Mutating a nanobody against an Actinomycetes ester cyclase

The target was an ester cyclase from Actinomycetes, possibly a single domain of it: MARLVRAGELEVSGEDQAEAATYFDTEKFRFHGADGFESDFAGLTAYFASVREAFDDRAIRRGIVVAEDDHLACQTWIEGTFAREFTQSPVGPLPPNGKRVVFDLINIFRFDDRGRLVEEWVRNDSRSLLRQLGAEGS

The starting nanobody, numbered sequentially along its chain, was: QVQLVESGGGLVQAEGSLRLSCLVSGDIGSDYILGWYRQAPGKQREFVARIEDDGSTDYADSVRGRFTISKDNSKKTLYLQMGSLQPEDTAVYYCRLFERRSYWGQGTQVTVSS

This is the structural model for those sequences.
């Protein structure tokens, strides 16, 4: 759990990306995001860079955690103020709206026998997210 | 409250060795990360090494093979054994505990002369 919380903090804050990488098997890692987004470790890193570029005052927190064998599922909230263009939004580049946005997520993580992250699935409420981003009905 | 106190810093010649200690006081859980970080003049603080509650370790590439992190649970002490020291290892070294938030020590100066 602590390694998961630390890895998430580093990806959201952008602090010490060398440390962040040590929590992953960066060669085998696969990410299965919402709305058909699929990536490897480099792609996930690029996605979080786009989030940091678009949002100020970022924070991440976890809620309910359930674990079985090499899998862990949890509630996650990633928050930020939408202050600059979000190039990797669910619908492509979006202009900022100055509002506080909450990515309300359910994650499933898989770890290898050394405790490194090797696979992640994320689901969210895309309608709620797009509304917060100002993409609904425009 | 958790408190962290570093010691063992000092001046050492290149290729020399030094052992840093970090005393952890207060109550800590069973799901944590203890780590060493360093900050050289004019640079950002960088990761050096970590050890987890289960004994798992990892290192920055720049120190791998030269530095060894360890802990003594009975003494509540974190260690960093630094070998083959080079001038570029000169920095203030900090220990850190992470559970749900970070707790930092005050730092200890390590100076490596050529």
């Amino acid at each position: 759990m602590a390694r998961l919380v630390r890895a998430g903090e580093l990806e959201v804050s952008g602090e010490d990306q060398a440390e962040a990488a040590t929590y992953f098997d960066t060669e085998k890692f696969r990410f299965h995001g919402a709305d058909g987004f699929e990536s490897d470790f480099a792609g996930l890193t690029a996605y979080f860079a786009s989030v940091r570029e678009a949002f100020d005052d970022r924070a991440i927190r976890r809620g309910i955690v359930v674990a079985e064998d090499d899998h862990l599922a949890c509630q996650t909230w990633i928050e930020g103020t939408f202050a600059r263009e979000f190039t990797q939004s669910p619908v492509g580049p979006l202009p900022p709206n100055g509002k506080r946005v909450v990515f309300d997520l359910i994650n499933i993580f898989r770890f290898d026998d050394r405790g490194r992250l090797v696979e992640e699935w994320v689901r969210n409420d895309s309608r709620s997210l797009l509304r917060q981003l100002g993409a609904e009905g425009s | 409250q958790v408190q962290l106190v570093e010691s063992g810093g000092g001046l050492v010649q290149a290729e020399g060795s030094l052992r840093l200690s970090c005393l952890v006081s207060g109550d800590i859980g069973s799901d944590y990360i203890l780590g060493w970080y360093r900050q050289a003049p004019g640079k950002q603080r960088e990761f050096v090494a970590r050890i987890e509650d289960d004994g798992s370790t990892d290192y920055a590439d720049s120190v791998r093979g030269r530095f060894t992190i360890s802990k003594d649970n009975s003494k509540k002490t974190l260690y960093l054994q630094m070998g083959s020291l080079q001038p570029e290892d000169t920095a203030v070294y900090y220990c850190r505990l992470f559970e749900r938030r970070s707790y930092w020590g005050q730092g200890t100066q390590v100076t490596v002369s050529s």

No experiment stands behind the structures or binding outcomes described here; all of them are predictions.

The first round made two mutations in the nanobody's CDR2, arginine 50 to tryptophan and serine 56 to phenylalanine. The modelled interaction got stronger, and the pair became the incumbent, the design to beat. Arg50 had hydrogen bonded to the target's Thr22, including its backbone, and rested against Tyr23. Trp50 gave up the backbone bond but still bonded to Thr22, and its rings lay against the target's Arg3, Thr22 and Tyr23. Ser56 had only grazed Arg3, whereas Phe56 leaned on the target's Arg114. The nanobody's framework residue Phe47 also gained contact with Thr22. Aromatic rings make good partners for arginine, which may explain the gain, but neither mutation could be credited alone.

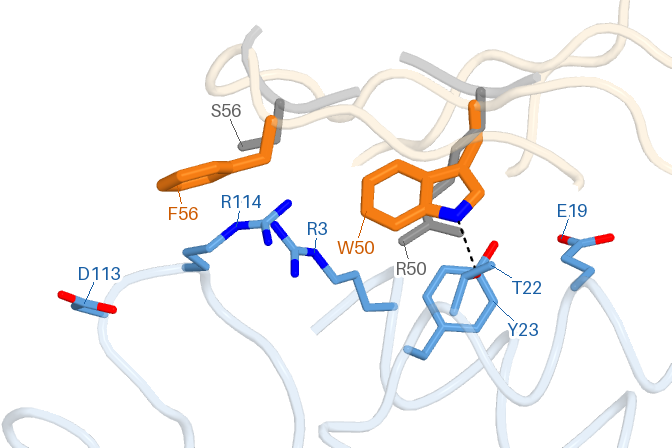
Arginine 50 to tryptophan and serine 56 to phenylalanine, with old side chains in gray, new ones in orange, and the target's Arg3, Glu19, Thr22, Tyr23, Asp113 and Arg114 in blue. Each close-up shows one of several predicted models, with close polar atoms joined by dashes; the text follows the consensus of the predictions, so the two can differ.

Round two changed arginine 100 to glycine in CDR3. This was predicted to improve binding and was carried forward. Both residues merely brushed the target's Glu9, so the visible difference lay elsewhere: the nanobody's Arg96 formed a salt bridge with the target's Glu19. Glycine allows backbone shapes that other residues resist, and it may have let the loop settle in a way that favored this pairing.

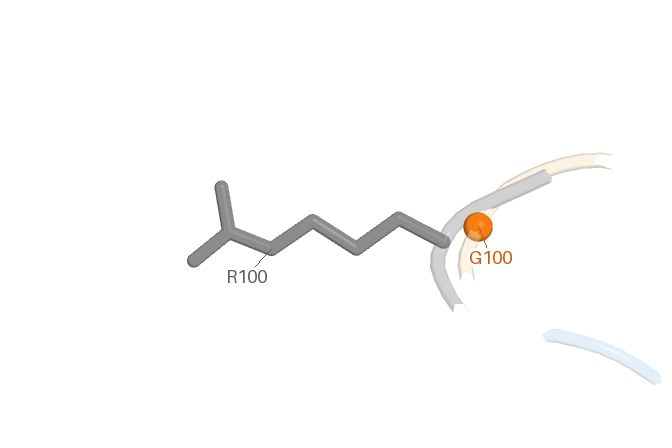
Arginine 100 to glycine, with no target residue near enough to be drawn.

Next came arginine 96 to glycine, also in CDR3. The variant scored far below the incumbent and was dropped. Arg96 had lain against the target's Arg6, an apparently awkward meeting of positive charges, while also bridging to Glu19. With glycine there, the nanobody had no reliable placement on the target. The salt bridge and the long side chain were probably worth more than any relief from repulsion.

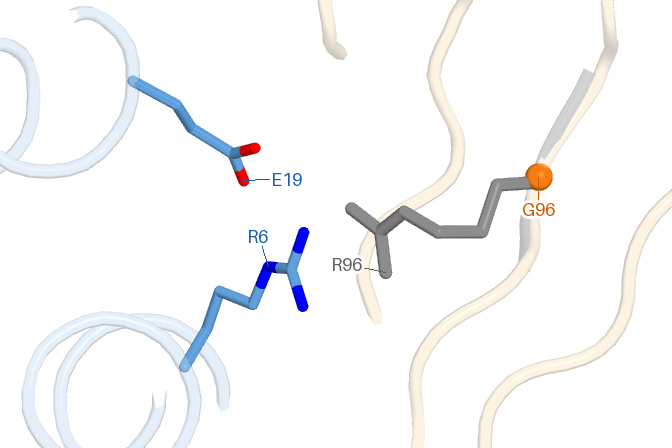
Arginine 96 to glycine, overlaid on the earlier design's pose, with the target's Arg6 and Glu19.

Round four tried glycine 100 to alanine. The modelled interaction got weaker, so glycine stayed. Ala100 made no consistent contact with the target, losing the faint touch on Glu9, and the bridge from Arg96 to Glu19 disappeared. That bridge had now been absent with both arginine and alanine at position 100, suggesting that even a methyl group there altered how the loop sat.

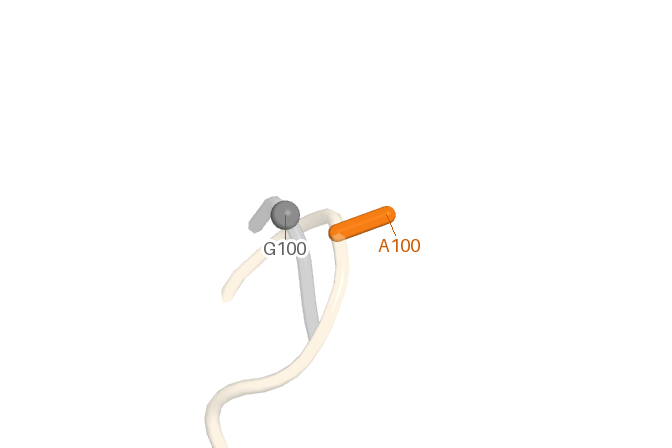
Glycine 100 to alanine, with no target residue within drawing range.

In CDR1, round five changed isoleucine 33 to tryptophan. The result was expected to be a much weaker binder and was set aside. Ile33 had nestled against the target's Ala2, Arg3 and Tyr23, and with tryptophan no trustworthy complex emerged. A compact, branched side chain seemed to suit this spot, where a rigid double ring may not have had room.

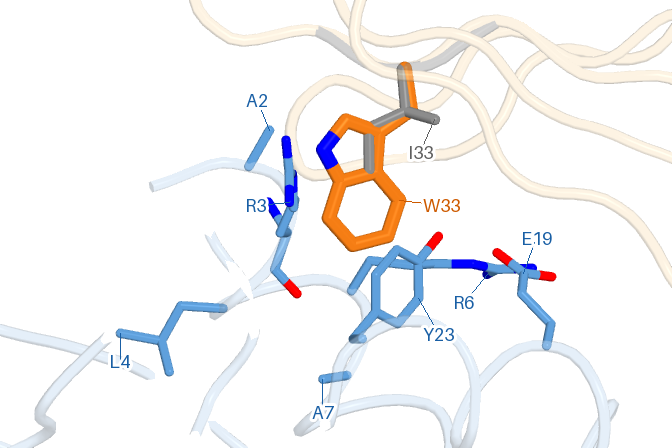
Isoleucine 33 to tryptophan, placed on the earlier design's pose among the target's Ala2, Arg3, Leu4, Arg6, Ala7, Glu19 and Tyr23.

Round six changed phenylalanine 56 to tyrosine in CDR2. Predicted binding was essentially unchanged, and the incumbent kept its phenylalanine. In the incumbent, Phe56 touched the target's Arg3 as well as Arg114. Tyr56 stayed against Arg114 and hydrogen bonded to the backbone of the target's Asp113, but no longer lay against Arg3. The trade may have been even, since a new hydrogen bond often does little more than replace one with water.

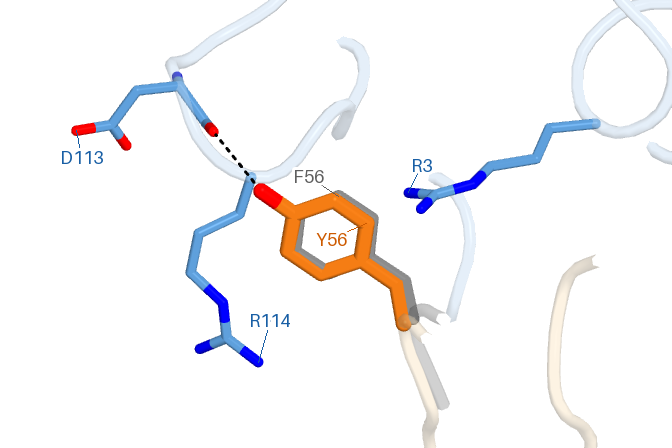
Phenylalanine 56 to tyrosine, beside the target's Arg3, Asp113 and Arg114.

Aspartate 31 to methionine, in CDR1, followed. It was predicted to impair binding severely and was not kept. Asp31 had sat against the target's Met1 and Ala2 and hydrogen bonded to the backbone of Ala2, while the methionine variant could not be positioned with confidence. Backbone amides at the start of a helix often lack partners, and aspartate is well suited to accepting their hydrogen bonds. Methionine likely could not fill that role, however hydrophobic its neighbors were.

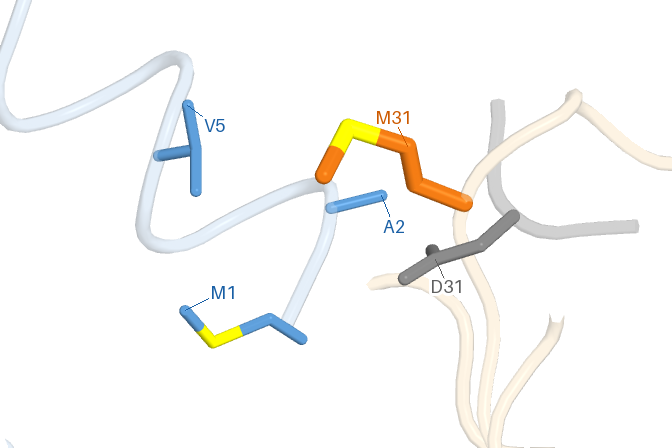
Aspartate 31 to methionine, with the target's Met1, Ala2 and Val5.

Round eight combined isoleucine 33 to threonine with glycine 100 to arginine. The modelled interaction got much weaker, and both were discarded. With no dependable pose, the fate of Ile33's contacts with the target's Ala2, Arg3 and Tyr23 was unclear. Threonine is branched like isoleucine but smaller and more polar, so it may have filled the site poorly. Restoring Arg100 also undid an earlier gain, however, so the loss could not be assigned to threonine alone.

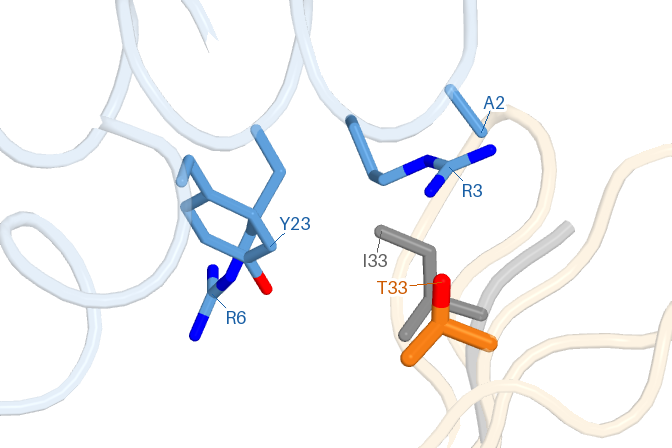
Isoleucine 33 to threonine, with the target's Ala2, Arg3, Arg6 and Tyr23.

Round nine paired glutamate 52 to valine with aspartate 54 to glutamate, both in CDR2. This design scored far below the incumbent and went no further. Glu52 had lain along the target's Arg3 and formed a salt bridge with it, while Asp54 by then had only a glancing contact with that arginine. The variant found no convincing binding position. Removing Arg3's polar partner was a plausible cause, though the longer side chain at 54 could have contributed.

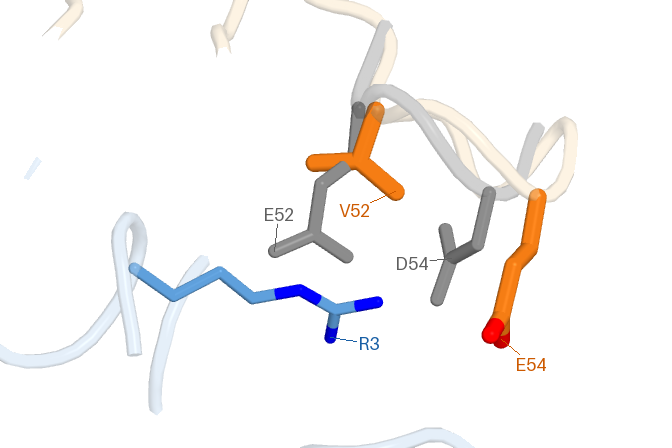
Glutamate 52 to valine and aspartate 54 to glutamate, superimposed on the earlier design's pose near the target's Arg3.

In round ten the mutation was glutamate 52 to glutamine. It scored about level with the incumbent, which stayed in place. Gln52 still lay against the target's Arg3, with a hydrogen bond replacing the salt bridge, and the nanobody's Asp54 took up a salt bridge to Arg3 instead. The neighboring acid apparently covered for the lost charge.

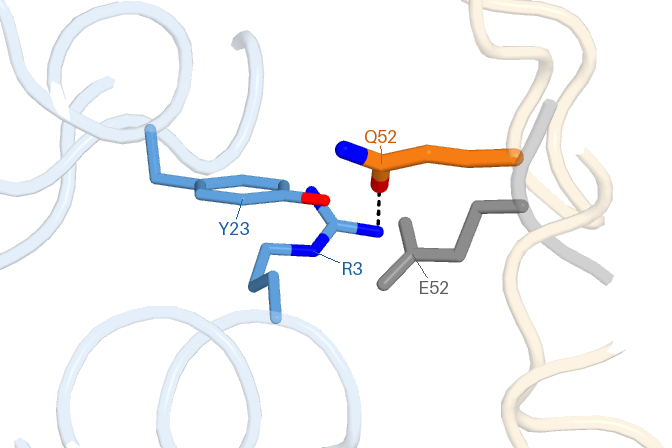
Glutamate 52 to glutamine, with the target's Arg3 and Tyr23.

Round eleven changed isoleucine 33 to tyrosine and glutamate 52 to tyrosine. Together they were predicted to impair binding greatly, and neither was retained. Both original residues had contacted the target's Arg3, Ile33 by packing and Glu52 also through its charge. The double mutant yielded no credible pose. Crowding around Arg3 or the lost salt bridge could have been responsible, and this round could not separate the two.

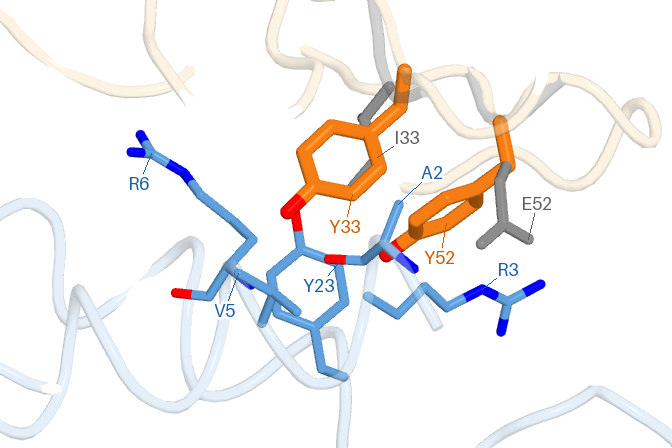
Isoleucine 33 to tyrosine and glutamate 52 to tyrosine, laid over the earlier design's pose with the target's Ala2, Arg3, Val5, Arg6 and Tyr23.

Round twelve changed glutamate 52 to aspartate. The variant was expected to be a much stronger binder and became the incumbent. Asp52 kept the salt bridge to the target's Arg3 and gave up glutamate's packing against it, so the contacts alone did not explain the gain. Aspartate is one carbon shorter and less flexible, and may have held the charge at a better distance. That would also fit glutamine, which shares glutamate's length, having made no real difference.

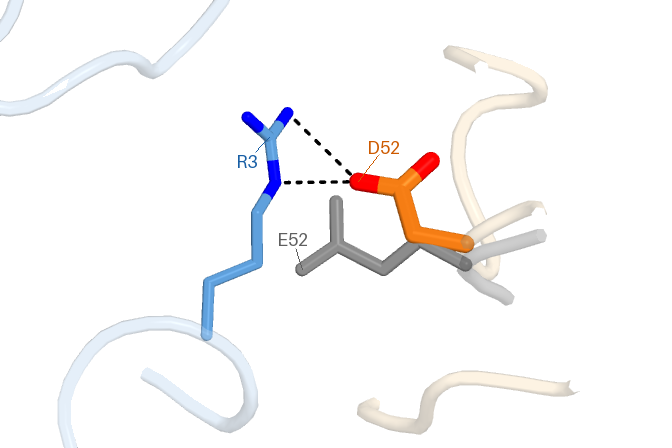
Glutamate 52 to aspartate, next to the target's Arg3.

Then came isoleucine 33 to phenylalanine in CDR1. Modelled binding weakened sharply, and isoleucine remained. Phe33 touched the same target residues as Ile33 had in the incumbent: Ala2, Arg3, Arg6 and Tyr23. The nanobody's Phe98 even gained contact with Ala2, but Arg96 lost its salt bridge to Glu19. The larger ring may have shifted the surrounding interface, in keeping with the poor showing of tryptophan here. Touching the same residues did not guarantee an equally good fit.

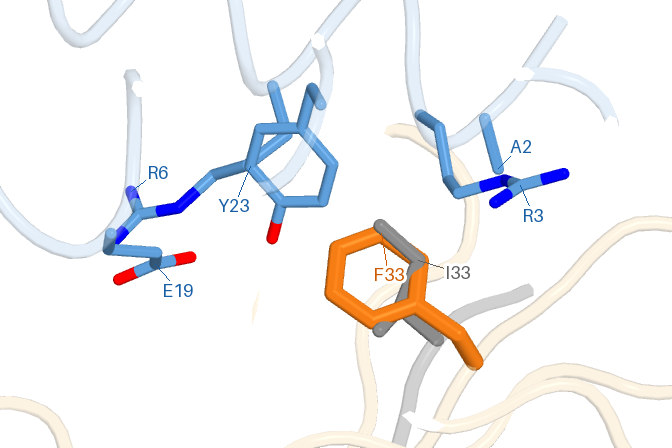
Isoleucine 33 to phenylalanine, among the target's Ala2, Arg3, Arg6, Glu19 and Tyr23.

Round fourteen changed threonine 57 to alanine in CDR2. The modelled interaction held steady, and the mutation was not adopted. Thr57 had only skimmed the target's Arg114, and Ala57 made no lasting contact. There was apparently little to lose at this peripheral position.

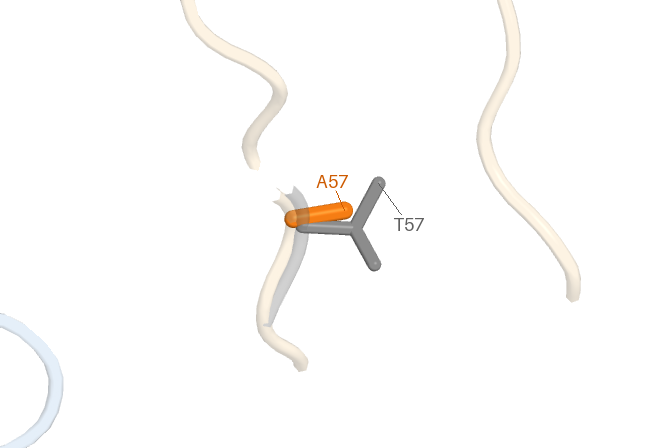
Threonine 57 to alanine, with no target residue close enough to appear.

Round fifteen changed tryptophan 50 to tyrosine, again in CDR2. This was expected to be a far weaker binder, so tryptophan stayed. Tyr50 still rested on the target's Arg3 and Tyr23, and the nanobody's Phe56 picked up contact with Arg3, but the hydrogen bond to the target's Thr22 was gone. Both arginine and tryptophan had made such a bond. Tryptophan's advantage probably lay in combining a well-placed donor with a broad aromatic face.

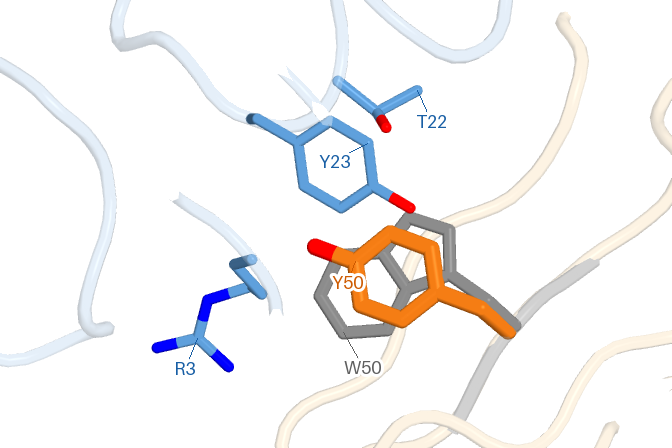
Tryptophan 50 to tyrosine, with the target's Arg3, Thr22 and Tyr23.

The best design overall was the one from round twelve, carrying Trp50, Asp52, Phe56 and Gly100. It had a confidently modelled interface and was predicted to bind far more strongly than the starting nanobody: QVQLVESGGGLVQAEGSLRLSCLVSGDIGSDYILGWYRQAPGKQREFVAWIDDDGFTDYADSVRGRFTISKDNSKKTLYLQMGSLQPEDTAVYYCRLFEGRSYWGQGTQVTVSS

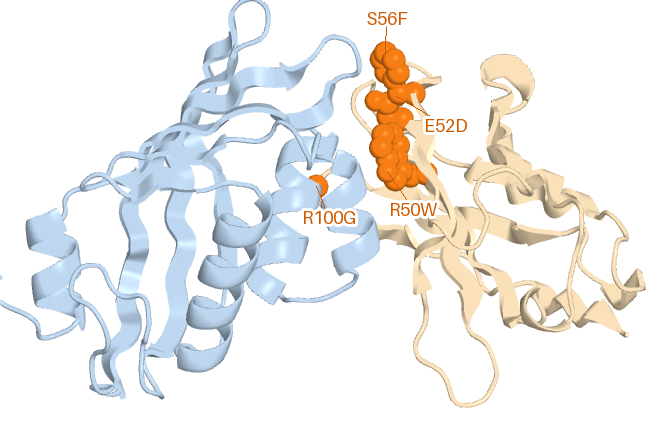
The whole final complex, with the target in pale blue, the nanobody in pale orange, and side chains that differ from the start as orange spheres.

The predictions favored a binder fitted closely to the target's helical patch around Ala2, Arg3, Arg6, Glu19, Thr22 and Tyr23. On the nanobody, that meant aspartate at 31 for the backbone of Ala2, a compact hydrophobic isoleucine at 33, tryptophan at 50 to cover Arg3 and Tyr23 while bonding to Thr22, and a short acid at 52 for Arg3. It also meant arginine at 96 to reach Glu19, apparently helped by glycine at 100. Position 56 accepted either phenylalanine or tyrosine against Arg114, and 57 tolerated alanine. The nanobody's Tyr37, Phe47, Asp58 and Phe98 completed the interface but were never varied. The predictions argued against aromatic rings at 33, methionine at 31, tyrosine at 50, alanine or arginine at 100, and stripping the side chain from Arg96, despite the like charge beside it.